# Refining a nanobody against a COQ10 START domain protein

A lone aspartate was the only acidic residue in a site otherwise made largely of hydrophobic side chains, lysines and small polar groups. The site belonged to the coenzyme Q-binding protein COQ10 START domain-containing protein of a Deltaproteobacteria bacterium, and the binder was a 113-residue nanobody. All structures and binding outcomes here are predictions, with no experiments behind them.

Target sequence: MRLFTFILSFIIIQNITYGGELMSPIDTGFDIKSVLPLLNKGELGFVENSKVRPKQVSLFSLIEAKPDKVWEVLTDYEHYPEIFPSVLECKVAKMEGDTTFVDYKLDAVLYSIKYRLKHRHIPDKSIEISVVSGDLKSGEYRYDLYPYEDKTVLIYSIKASATDTSFILKKIVKKQPTMDEAINISTAIITLNNIKDAVKKRAKDNK

Starting nanobody: EVQLVESGGGVVQPGGSLRLSCVASRITVSLSLIAWYRQTPGNQRDWLATIFGGSFREYADSVKGRFTVSRDNAKNTVYLQMNSLRPEDTALYYCRDVLTAYWGQGTLVTVSS

Numbering is sequential along each chain and follows no antibody scheme. Initially, the binder's CDR2 lay against the target's helical residues from I172 to I183. CDR3 reached L169, S186, I190 and the aspartate, D107, while the framework covered V109, L110 and I168. Each trial modified the running best, at first the starting nanobody.

## Trial 1: Position 52

The predicted effect of changing F to A at position 52 was that binding became neither stronger nor weaker. In CDR2, F52 had rested against the target's M179, A182 and I183, whereas alanine only grazed M179. Losing so much hydrophobic contact usually carries a cost, and a new contact between binder W47 and target F167 may have partly compensated. The running best kept F52.

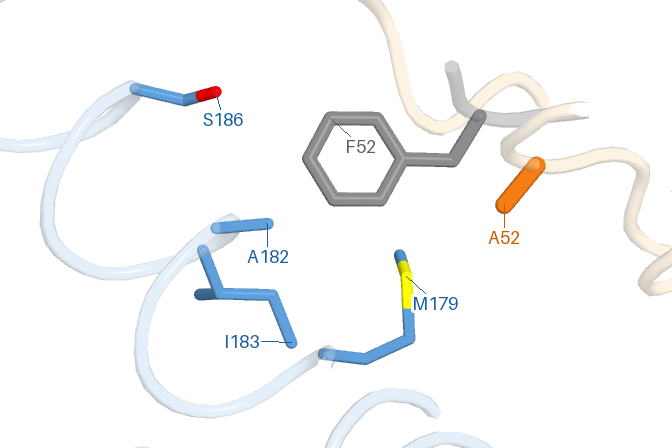
F to A at position 52 near target M179, A182 and I183, with the old side chain gray, the new one orange and target residues blue. Only one of the repeated predictions is pictured each time, with dashes for its possible hydrogen bonds; the text goes by what most predictions agree on, which may be fewer bonds.

## Trial 2: Positions 57 and 100

With R to N at position 57 and T to R at position 100, the binder was predicted to outbind the running best. In CDR2, R57 had only brushed the target's K175, and asparagine made no lasting contact. In CDR3, arginine leaned on target I190 as threonine had. Removing a positive charge near a lysine may have helped, as may arginine's long aliphatic stem, but neither change was tested alone. Both were carried forward.

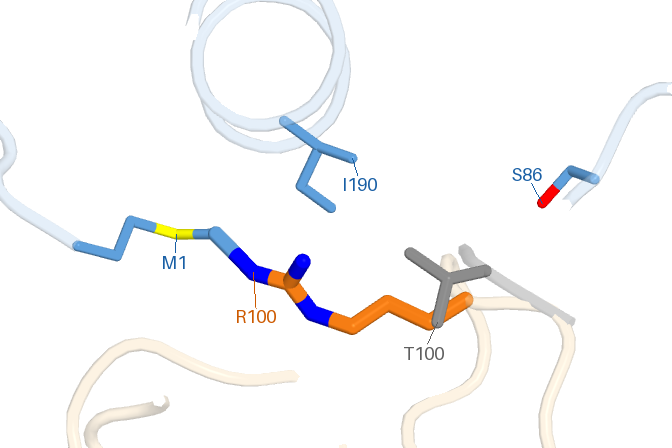
T to R at position 100, with target M1, S86 and I190.

## Trial 3: Position 54

One would expect the variant with G to P at position 54 to bind more tightly than the running best. Neither residue made sustained contact with the target, so the contacts did not explain the gain. Proline restricts the backbone and may have steadied CDR2 in a useful shape. P54 was retained.

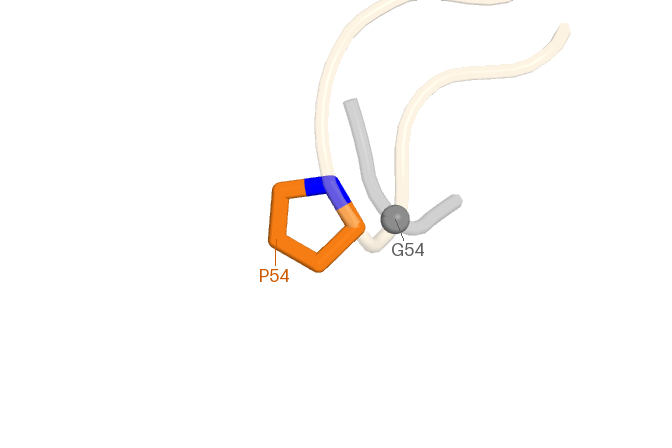
G to P at position 54, with no target residue close enough to draw.

## Trial 4: Position 52

After a change of F to H at position 52, predicted binding trailed far behind that of the running best. No reliable pose emerged, so histidine's contacts were unknown. Its polar ring plausibly suited the target's greasy M179, A182 and I183 patch poorly. F52 stayed.

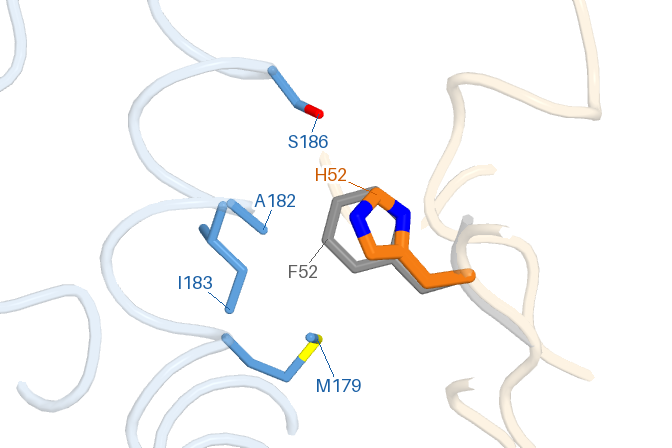
F to H at position 52, with the variant laid onto the earlier pose beside target M179, A182 and I183.

## Trial 5: Positions 98 and 99

CDR3 was modified through V to W at position 98 and L to Y at position 99, and computed affinity fell. Tryptophan kept valine's contacts with target I168 and L169 and added V109 and S166. Tyrosine gave up leucine's contact with L169 but formed hydrogen bonds to S186, T187 and the I183 backbone.

Meanwhile, the binder's L33 lost I172 and its R100 lost I190. The bulkier pair may have displaced existing packing, a reminder that extra contacts need not improve a fit. Neither change was kept.

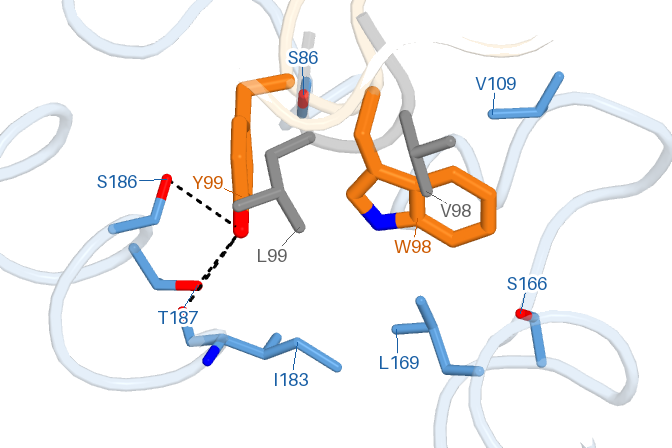
V to W at position 98 and L to Y at position 99, with target V109, L169, I183, S186 and T187.

## Trial 6: Position 31

Owing to a change of L to R at position 31, the modelled complex weakened sharply. This CDR1 residue only skimmed the target's S186, before and after. Elsewhere, binder V98 lost I168, A101 lost D107 and W103 lost L110, suggesting that the charged side chain unsettled the wider pose. L31 remained.

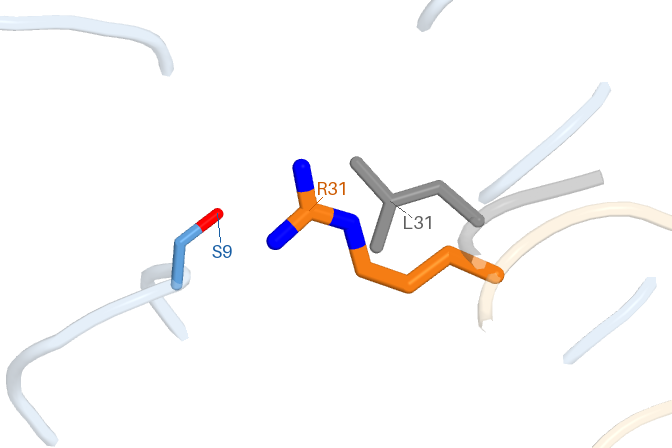
L to R at position 31, with target S9.

## Trial 7: Position 33

Changing L to I at position 33 left predicted binding about as strong as before. In CDR1, leucine had touched the target's I172 and I183, while isoleucine reached only I172. New contacts from binder T50 to I168 and from F52 to I172 may have offset the loss. The change was not adopted.

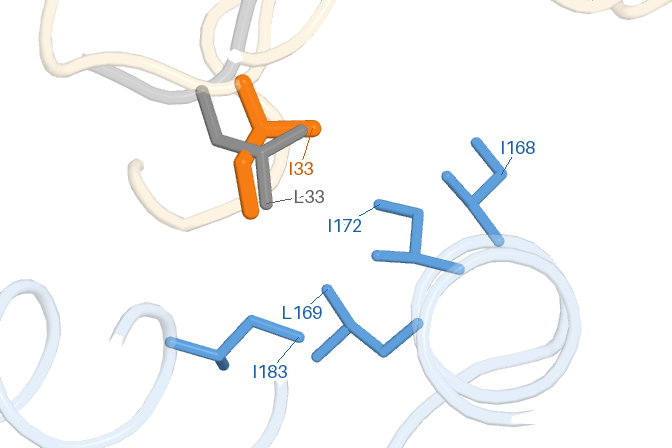
L to I at position 33, with target I168, L169, I172 and I183.

## Trial 8: Position 31

With F replacing L at position 31, the binder was expected to track the running best closely. Phenylalanine, like leucine, hardly met the target's S186, although the binder's N57 gained a backbone hydrogen bond to K175. Set beside arginine, this suggested that position 31 accepted hydrophobic bulk more readily than positive charge. Leucine was kept.

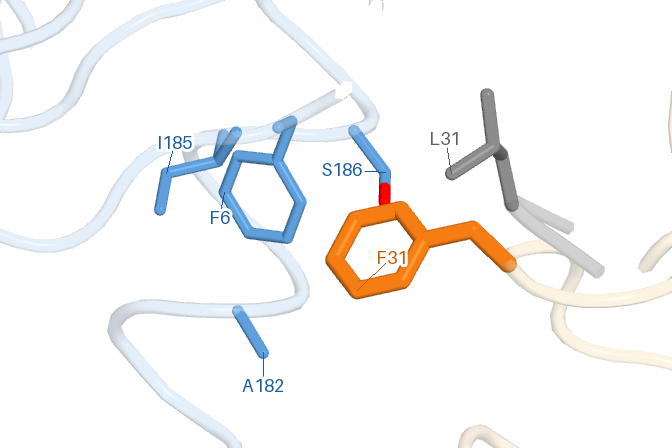
L to F at position 31, with target F6, A182, I185 and S186.

## Trial 9: Positions 59 and 101

One would expect the variant with Y to A at position 59 and A to M at position 101 to bind far more weakly than the running best. Position 59, in CDR2, had no persistent target contact either way. In CDR3, methionine kept alanine's contact with target D107 and added S86, but binder V98 lost I168 and L169, and W103 lost L110.

Methionine may have pushed CDR3 out of place, or losing tyrosine may have removed internal support. The trial could not separate these possibilities, and both changes were dropped.

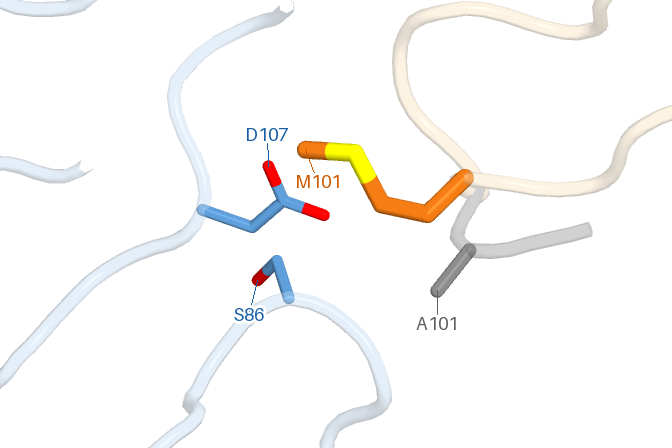
A to M at position 101, with the old binder laid onto the new pose beside target S86 and D107.

## Trial 10: Position 56

Predicted binding after a change of F to I at position 56 fell well short of the running best. Both CDR2 side chains touched the target's I172, Q176 and M179, so the partners alone did not explain the drop. A flat ring may have covered this surface better than a smaller, branched side chain. F56 was preserved.

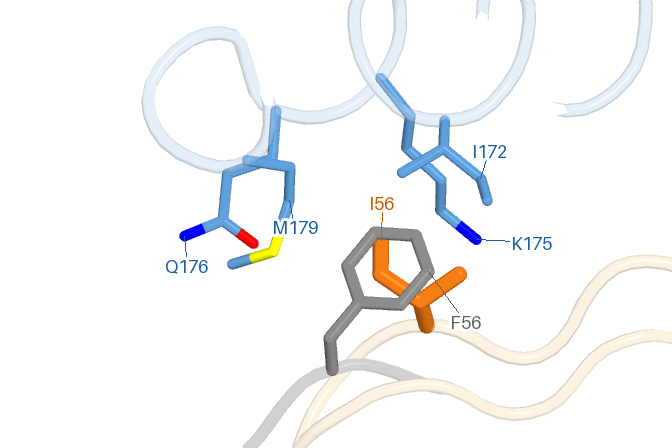
F to I at position 56, with target I172, K175, Q176 and M179.

## Trial 11: Position 99

The binder was altered through L to I at position 99, and its predicted affinity fell steeply. Leucine had nestled against target L169, S186 and I190, with a backbone hydrogen bond to S86. The isoleucine variant yielded no trustworthy pose. Since the two residues are isomers, shape probably mattered, with branching next to the backbone fitting poorly here. L99 stayed.

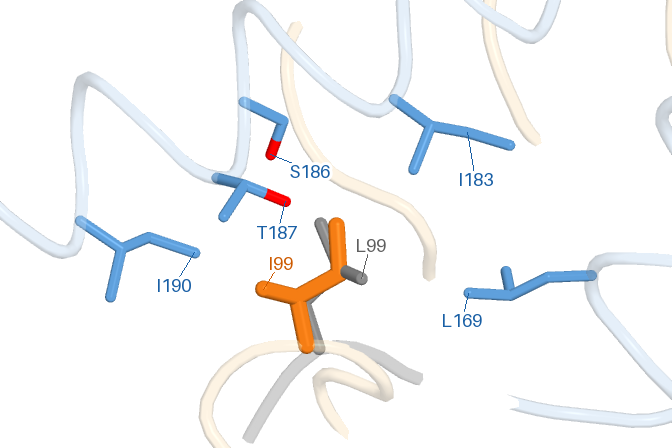
L to I at position 99, with target L169, I183, S186, T187 and I190.

## Trial 12: Position 52

Owing to a change of F to I at position 52, the computed complex became much weaker. Isoleucine touched the target's I172 in place of M179, A182 and I183. Alanine had also given up most of that patch without a penalty, so an awkward branched shape was a likelier cause than lost contact alone. The change was discarded.

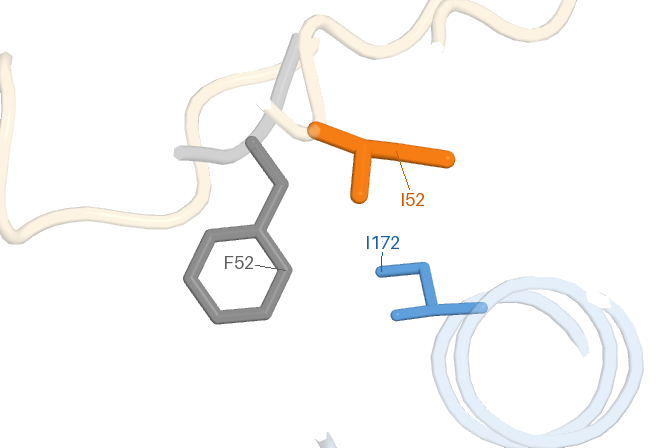
F to I at position 52, with the old binder laid onto the new pose beside target I172.

## Trial 13: Position 52

The effect of changing F to Y at position 52 was that predicted binding became much weaker. Tyrosine adds only a hydroxyl, yet the variant had no dependable pose. Taken together, the variants suggested that the target's M179, A182 and I183 patch tolerated empty space better than a polar group or an ill-fitting shape. F52 again remained.

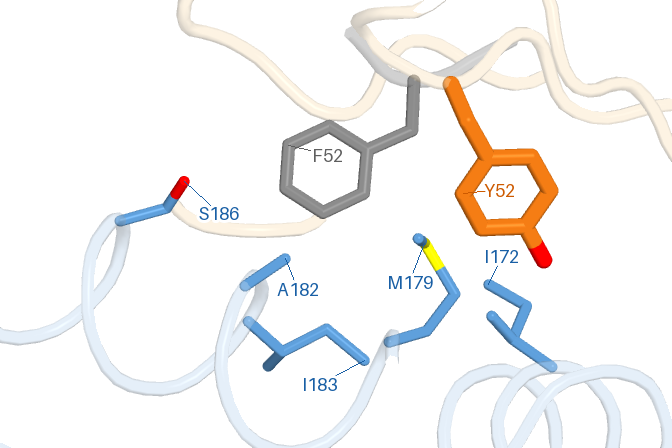
F to Y at position 52, with the variant laid onto the earlier pose beside target I172, M179, A182 and I183.

## Trial 14: Position 58

As long as it carried E to D at position 58, the binder was predicted to outbind the running best by a wide margin. In CDR2, glutamate had lain against the target's K175 and formed a salt bridge with it. Aspartate preserved that pairing and also bridged to K171, so the shorter side chain apparently placed its charge well for both lysines.

The binder's N57 gained a backbone hydrogen bond to K175 as well, though that bond had appeared in trial 8 without evident benefit. D58 was carried forward.

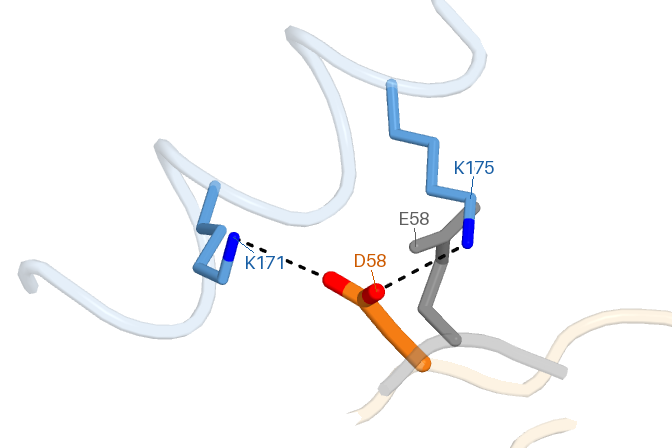
E to D at position 58, with target K171 and K175.

## Trial 15: Positions 31 and 96

One would expect the variant with L to V at position 31 and R to K at position 96 to bind more weakly than the running best. Valine, like leucine, just brushed the target's S186. In CDR3, R96 had formed a salt bridge with D107 and rested on V109, whereas lysine lost the bridge and scarcely reached V109. Binder A101 also lost S86 and D107.

Arginine's broad guanidinium group may have suited the aspartate better, although a contribution from valine could not be excluded. Neither change was retained.

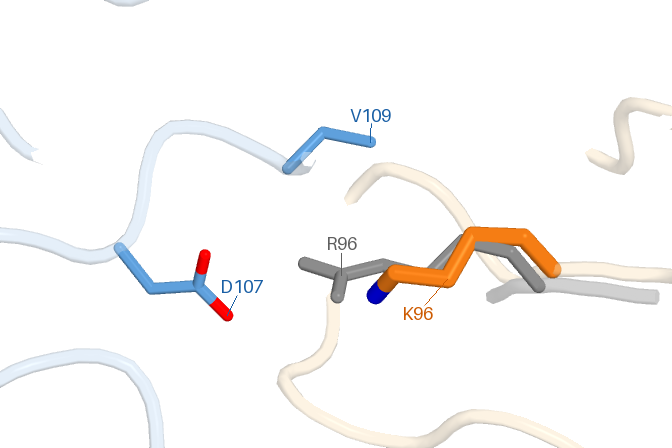
R to K at position 96, with target D107 and V109.

## What this target wants from a binder

The best design came from trial 14, with a confidently modelled interface and far stronger predicted binding than the start. It combined G to P at position 54, R to N at position 57, E to D at position 58 and T to R at position 100.

Final nanobody: EVQLVESGGGVVQPGGSLRLSCVASRITVSLSLIAWYRQTPGNQRDWLATIFGPSFNDYADSVKGRFTVSRDNAKNTVYLQMNSLRPEDTALYYCRDVLRAYWGQGTLVTVSS

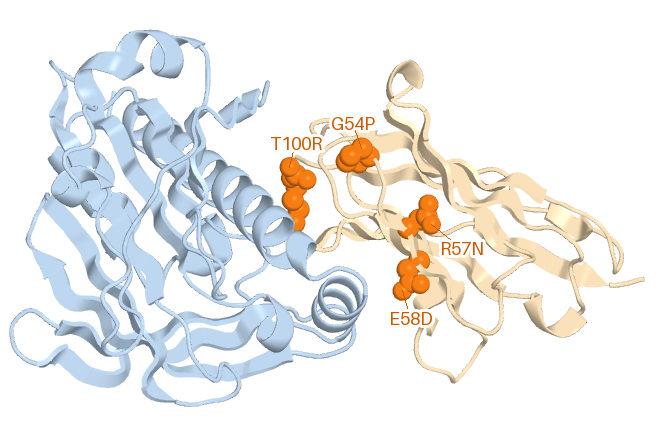
The final complex, with the target pale blue, the binder pale orange and the changed side chains as orange spheres.

The predictions favored a hydrophobic center with well-placed charges around it. Binder F56 covered target I172 and M179, L99 fitted against L169 and I190, and F52 met M179, A182 and I183, although alanine was tolerated there. Framework Y37 and W103, never varied, covered V109 and L110. For charge, the preference was a short acidic side chain at 58 facing K171 and K175, and probably arginine at 96 facing D107. Proline at 54 was favored without touching the target, and N57 and R100 were supported only as a pair.

The predictions argued against histidine or tyrosine at 52, isoleucine at 52, 56 or 99, and arginine at 31. They also disfavored large aromatics at 98 and 99 together, and alanine at 59 combined with methionine at 101. Across this site, they rewarded the shape and reach of a side chain more than added bulk.